A phenylalanine on one of the target's helices sits at the heart of this site, in a greasy patch with glutamates along its rim. The target is a cyanobacterial VapC family toxin from a type II toxin-antitoxin system, and the binder is a nanobody, numbered sequentially along its chain. All structures and binding effects here come from computation, and none has been measured.

Target sequence: MSHKKAYIDSGVLITAFQGIQSASIKAYQILNDENRQFASSRFVQLEVLPKATFNKQQEEIEFYETFFLAVNYWATDLEKIIQNAHEIAGTYGLAAMDALHVAAALQIRPLA

Starting nanobody: EVQLVESGGGLVQAGGSLRLSCVASGIDLSINFIAWYRQPPGNERDWVATILRGVTNYADSVKGRFTVSRDNAKNTLYLQMNSLEPEDTATYYCWDFLGKIWGQGTLVTVSS

Here is the predicted structure of the unmutated complex.
């Protein structure tokens, strides 16, 4: 059975941690799918960790930190991600962080 | 329907060891975010360790002394506690981040 690389963005992590709505069920399904290998980027870290730190949400920090330790694939070519995100945002009308996540995900799993 | 049951607590002298167990039903511990917390007498719960897919993150106060392991066939999480100190006296709990479920706790008392 082939493993799927899944880029896990901040929305999935935040929704899974909150656990208070039906949307949390989808986030759980993504994180519980044993056939997925996790991918992430430092943009996800920047989006979730500083806010949790400022708000002194220690449980939330520990949740995110443990997830990041479990990441199998990191999108690390930040210069190329930023360059591609600029083009993606201009083409599809995405906000900056959304475009960065799309560009990071494509770096992990290019379209065929 | 998710249930976590801790056991293995007791009285131990400083420098001693204990192994705690957390038996789960209704969830698969091999893929879930599971944590150990502890509540010292008269204090708030403190984070001890979190495991996700075999990757473990530890609180600084327990690094090198405590080890988390898992037996997937028994759906059981273990906390091996070595070099115990009186400050480790607490009720120890499992926590399922995704299901938001606590166990009932098991008391560990470390005497000097």
């Amino acid at each position: 059975m082939s493993h799927k690389k899944a880029y896990i963005d901040s929305g999935v992590l935040i929704t899974a941690f909150q656990g208070i709505q039906s949307a949390s069920i989808k986030a759980y399904q993504i994180l519980n799918d044993e056939n997925r290998q996790f991918a992430s980027s430092r943009f996800v870290q920047l989006e979730v960790l500083p806010k949790a730190t400022f708000n002194k949400q220690q449980e939330e920090i520990e949740f995110y930190e443990t997830f990041f330790l479990a990441v199998n694939y990191w999108a690390t070519d930040l210069e190329k991600i930023i360059q591609n995100a600029h083009e993606i945002a201009g083409t599809y009308g995405l906000a900056a962080m959304d475009a960065l996540h799309v560009a990071a995900a494509l770096q992990i799993r290019p379209l065929a | 329907e998710v249930q976590l049951v801790e056991s293995g607590g007791g009285l131990v002298q400083a420098g001693g060891s204990l192994r705690l167990s957390c038996v789960a039903s209704g969830i698969d511990l091999s893929i879930n975010f599971i944590a150990w917390y502890r509540q010292p007498p008269g204090n708030e719960r403190d984070w001890v360790a979190t495991i996700l897919r075999g990757v473990t993150n530890y609180a600084d106060s327990v690094k090198g002394r405590f080890t988390v392991s898992r037996d997937n066939a028994k759906n059981t999480l273990y906390l091996q506690m070595n070099s115990l100190e009186p400050e480790d006296t607490a009720t120890y709990y499992c926590w399922d981040f995704l299901g938001k479920i606590w166990g009932q706790g098991t008391l560990v008392t470390v005497s000097s």

That phenylalanine is the target's F63, which meets the nanobody's F33, F97 and L98 at the outset. Nearby, the CDR2 loop lies across the target's T66, F67, L69 and A70. Each candidate is built from the best design so far, the incumbent, and compared with it. Substitutions always refer to the nanobody.

What does N57→D do in CDR2? Prediction: affinity falls sharply. The asparagine rests on the target's T66 and L69, whereas the aspartate candidate cannot be placed reliably. A negative charge may be unwelcome so near the target's E62 and E65.

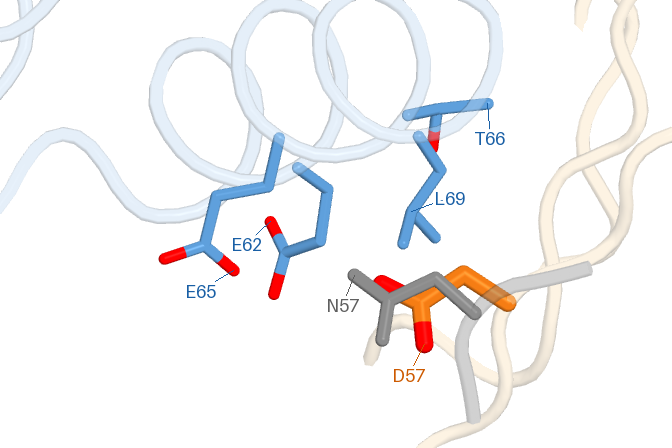
N57→D near the target's E62, E65, T66 and L69, with the old side chain in gray, the new one in orange and target residues in blue. Here and below, any dashes link polar atoms that lie close in one sampled model; some don't hold up in repeat predictions, and the text doesn't count them.

How does L52→D, in the same loop, fare? Prediction: it comes out far behind. The leucine lies against the target's F67 and A70, and with aspartate no dependable binding arrangement emerges. Burying a charge against nonpolar groups is probably costly.

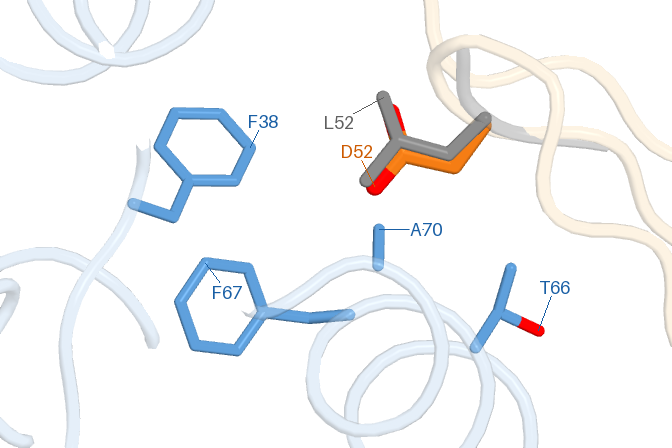
L52→D, overlaid on the earlier design's pose, beside the target's F38, T66, F67 and A70.

What about I31→V in CDR1? Prediction: affinity holds about level, so the isoleucine stays. Valine is one carbon smaller but touches the same target residues, N32 and E34, which suggests that carbon adds little.

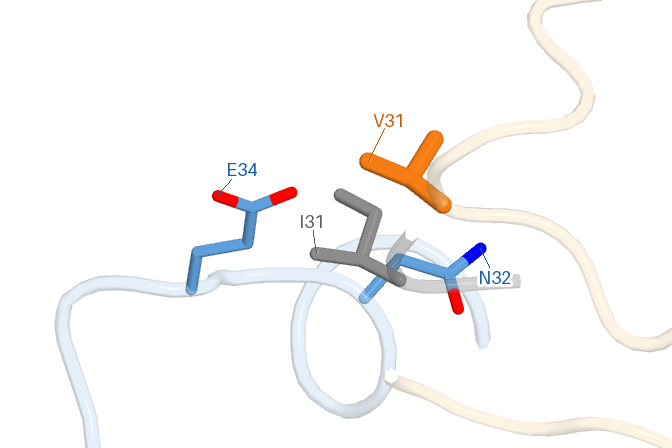
I31→V beside the target's N32 and E34.

Does F33→M, also in CDR1, make a difference? Prediction: the candidate roughly ties with the incumbent, which is kept. Methionine meets the target's F63, T66 and F67 just as phenylalanine does. A flexible nonpolar chain can apparently stand in for the ring.

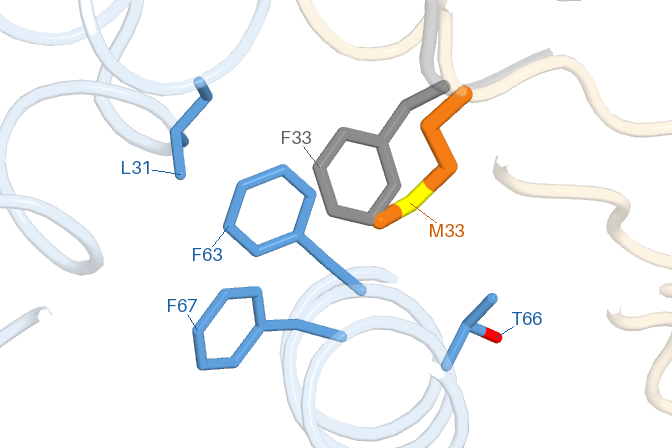
F33→M among the target's L31, F63, T66 and F67.

Where does L52→K land? Prediction: affinity drops steeply. The leucine's contacts with the target's F67 and A70 give way to an uncertain pose. With both charges faring badly, the likely lesson is that this spot needs a nonpolar side chain.

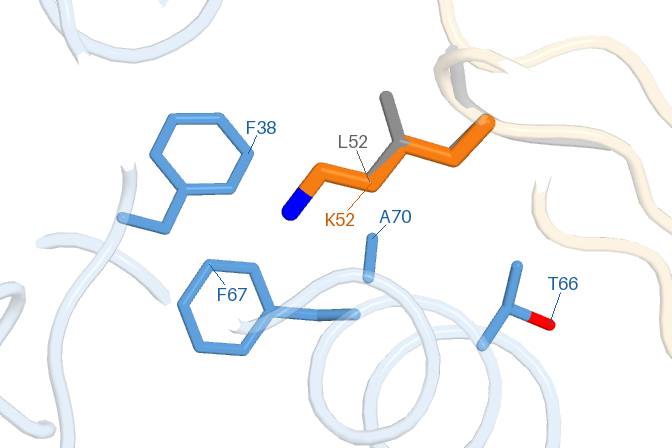
L52→K, overlaid on the earlier design's pose, beside the target's F38, T66, F67 and A70.

And N57→G? Prediction: it comes out behind, and the starting design remains the incumbent. Glycine has no side chain to lay on the target's T66 and L69, and the complex is too uncertain to read. Lost packing or a looser loop could be responsible.

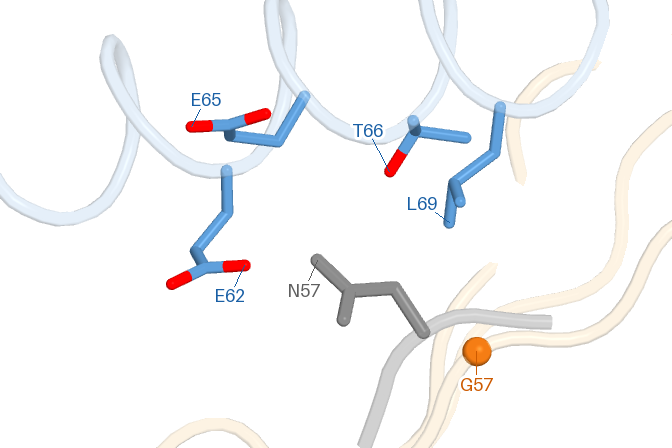
N57→G near the target's E62, E65, T66 and L69.

What happens when I31→Y and L52→F come together? Prediction: affinity rises, and this candidate becomes the incumbent. The tyrosine keeps the contacts with the target's N32 and E34 and adds a hydrogen bond to E34. The phenylalanine retains the target's F67 and A70 and also reaches F38, giving it two aromatic neighbors. In the framework, the nanobody's Y37 now meets the target's E59. Either substitution could help, and this comparison cannot divide the credit.

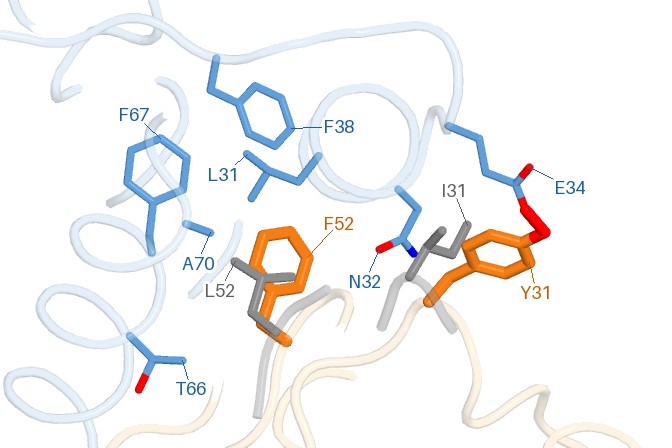
I31→Y and L52→F with the target's L31, N32, E34, F38, F67 and A70.

How does N57→R compare? Prediction: affinity is essentially unchanged, and the asparagine stays. Arginine preserves the packing on the target's T66 and L69, extends it to E65 and forms a salt bridge with E62. Those gains may only repay the cost of taking a long, charged side chain out of water and holding it still.

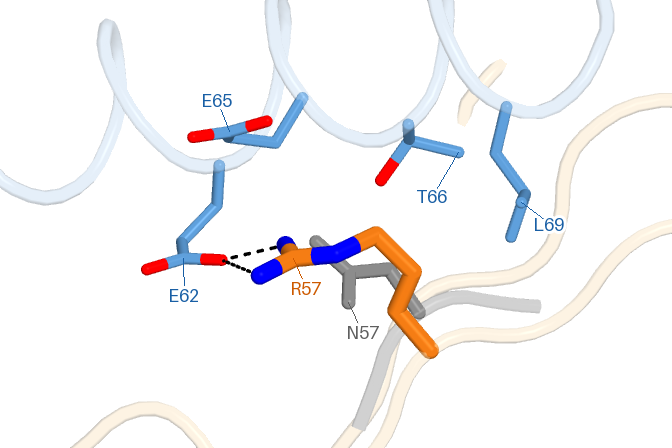
N57→R with the target's E62, E65, T66 and L69.

What comes of pairing F52→M with V55→I in CDR2? Prediction: the pair comes out behind. Where the ring sits against the target's F38, F67 and A70, methionine only grazes the surface, and the nanobody's F33 loses the target's T66. Isoleucine keeps valine's partners, the target's L69 and A70. Looser packing at position 52 is a plausible cause, though neither substitution is tested alone.

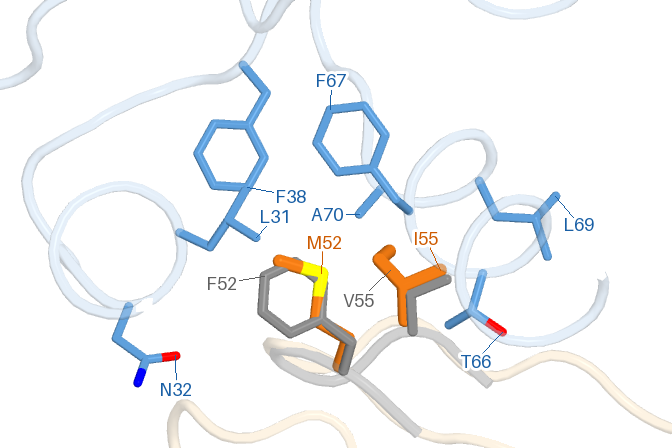
F52→M and V55→I with the target's L31, F38, T66, F67, L69 and A70.

What does L98→E do in CDR3? Prediction: it comes out ahead and is carried forward. Glutamate still leans on the target's Y28, but trades leucine's backbone hydrogen bond to that residue for a hydrogen bond to the target's N32. The nanobody's own N32 also comes to touch the target's N32, while its K100 loses a hydrogen bond to the backbone of the target's F17. This edge of the site may suit a side chain with a polar tip.

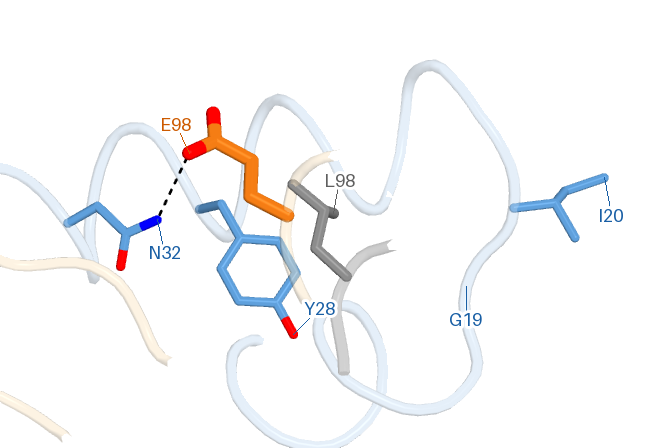
L98→E near the target's G19, I20, Y28 and N32.

Does V55→L on its own change anything? Prediction: affinity falls, so the valine remains. Leucine covers the same target residues, L69 and A70, and the nanobody's R53 even gains a contact with A70. The contacts do not account for the loss.

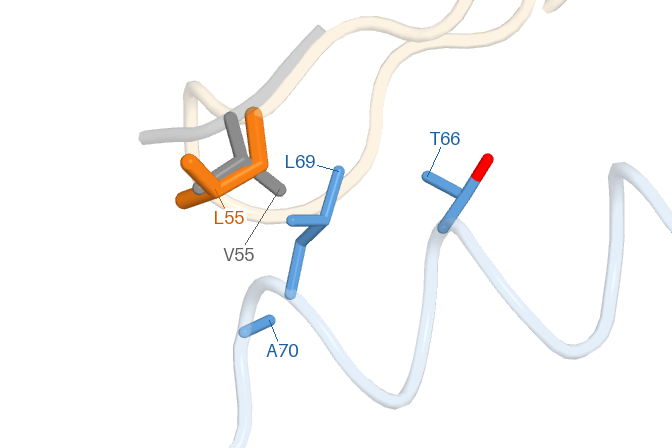
V55→L beside the target's T66, L69 and A70.

How about N32→G in CDR1? Prediction: affinity rises, making this the new incumbent. The nanobody's asparagine touches and hydrogen-bonds to the target's N32, which glycine merely brushes. Meanwhile the nanobody's Y31 recovers its hydrogen bond to the target's E34, which had lapsed in the previous incumbent. Glycine may give the loop the room or flexibility to seat that tyrosine.

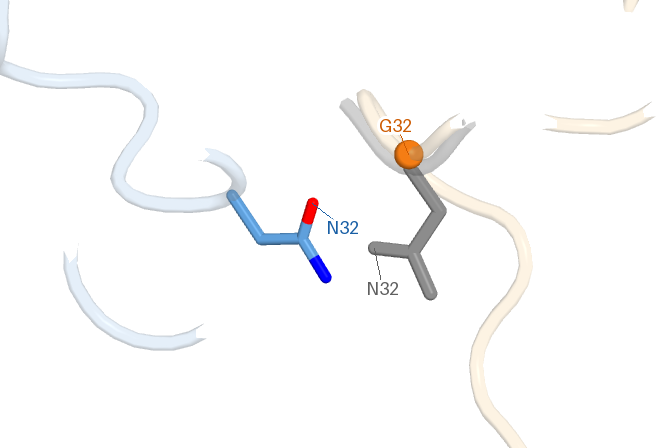
N32→G opposite the target's N32.

Where does F52→I leave the design? Prediction: behind the incumbent. The ring by now spans the target's L31, F38, F67 and A70, while isoleucine meets F63, T66 and F67. The nanobody's F33 shifts from the target's T66 and F67 to Y28 and L31, and its K100 gains a hydrogen bond to the backbone of the target's A16. The smaller, branched side chain seems unable to fill the ring's place, so the interface rearranges.

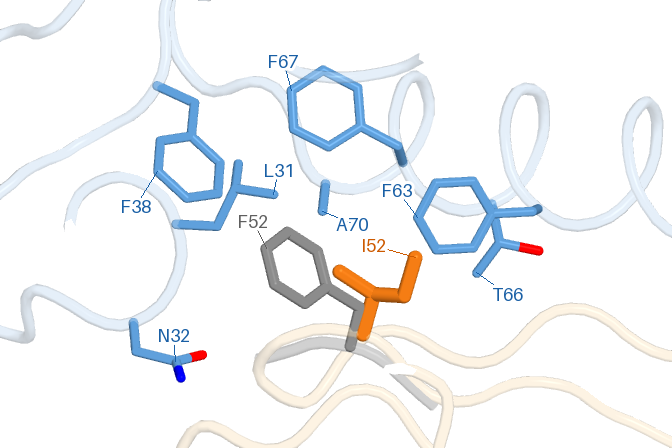
F52→I among the target's L31, F38, F63, T66, F67 and A70.

What is the effect of K100→R in CDR3? Prediction: little changes, and the lysine is retained. Lysine only skims the target's A16, F17 and G19, whereas arginine hydrogen-bonds to the backbone of F17 and rests on G19. Contacts at this margin may be worth little.

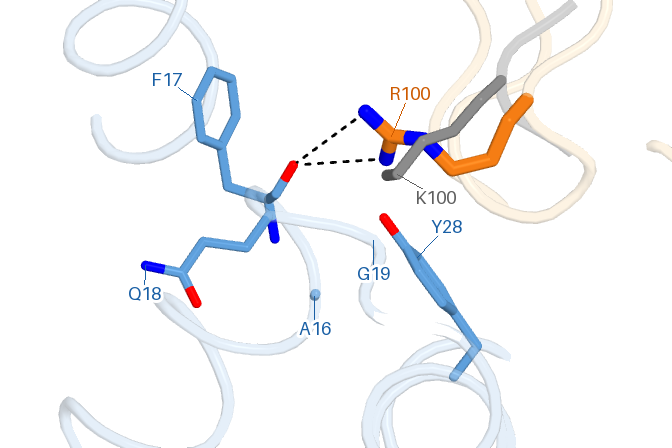
K100→R near the target's A16, F17, Q18, G19 and Y28.

How does E98→F fare? Prediction: affinity falls, and the glutamate stays. The ring touches the target's Y28, L31, N32 and F63, and backbone hydrogen bonds to its Y28 and F17 return, from the nanobody's positions 98 and 100. But the hydrogen bond to the target's N32 is gone, and the nanobody's N57 slips off the target's T66. Since glutamate also outranks leucine, a polar partner seems to matter more here than extra nonpolar contact.

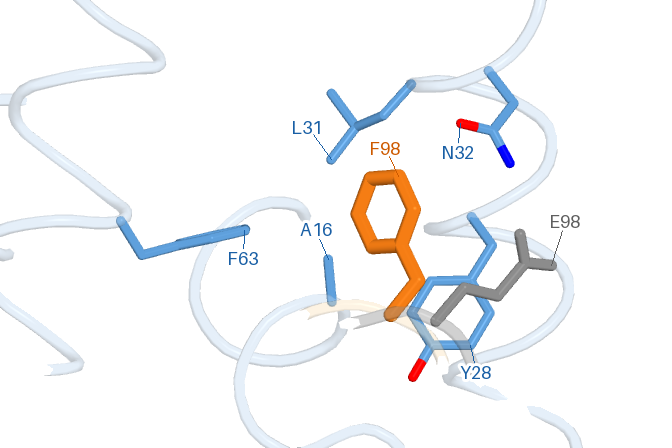
E98→F among the target's A16, Y28, L31, N32 and F63.

What about F33→W? Prediction: the candidate comes out behind. Tryptophan keeps the target's F63 and F67 and reaches Y28 and L31, but gives up T66, and the nanobody's F97 loses the target's F17. Methionine is tolerated here, so the double ring is probably too bulky.

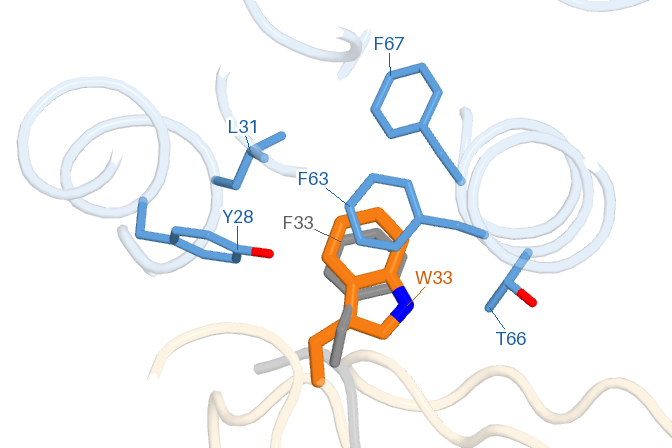
F33→W among the target's Y28, L31, F63, T66 and F67.

The best design overall carries I31→Y, N32→G, L52→F and L98→E. It comes out far ahead of the start in the prediction, with a confidently modelled interface.

Final nanobody: EVQLVESGGGLVQAGGSLRLSCVASGIDLSYGFIAWYRQPPGNERDWVATIFRGVTNYADSVKGRFTVSRDNAKNTLYLQMNSLEPEDTATYYCWDFEGKIWGQGTLVTVSS

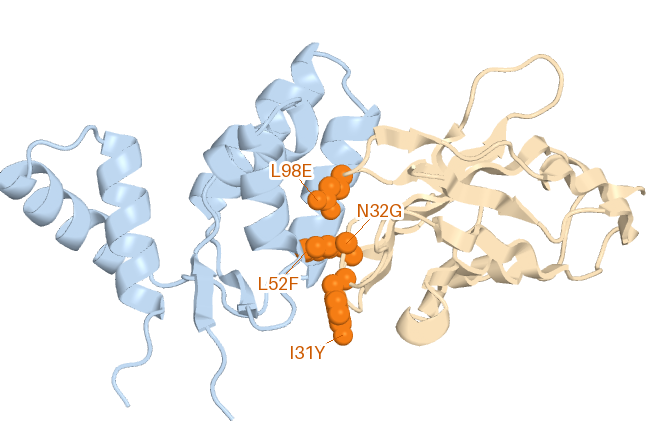
The whole final complex, with the target in pale blue, the nanobody in pale orange and the side chains that differ from the start as orange spheres.

So what does this target want from a binder? The predictions favor a snug nonpolar center. That means phenylalanine at nanobody position 52, against the target's L31, F38, F67 and A70, and phenylalanine or methionine at 33, against its F63, T66 and F67. Valine is preferred at 55, while 57 takes asparagine or arginine over the target's T66 and L69. The nanobody's F97, on the target's F17, E59 and F63, and its R53, hydrogen-bonded to the target's backbone at L31, D33 and R36, also support the modelled interface, though neither is varied.

At the rim, the predictions favor polar partners: glutamate at nanobody position 98 for the target's N32, and glycine at 32 beside a tyrosine at 31 that reaches the target's E34, although the tyrosine is never tested alone. They argue against a charge or isoleucine at 52, aspartate or glycine at 57, and added bulk such as tryptophan at 33, leucine at 55 or phenylalanine at 98.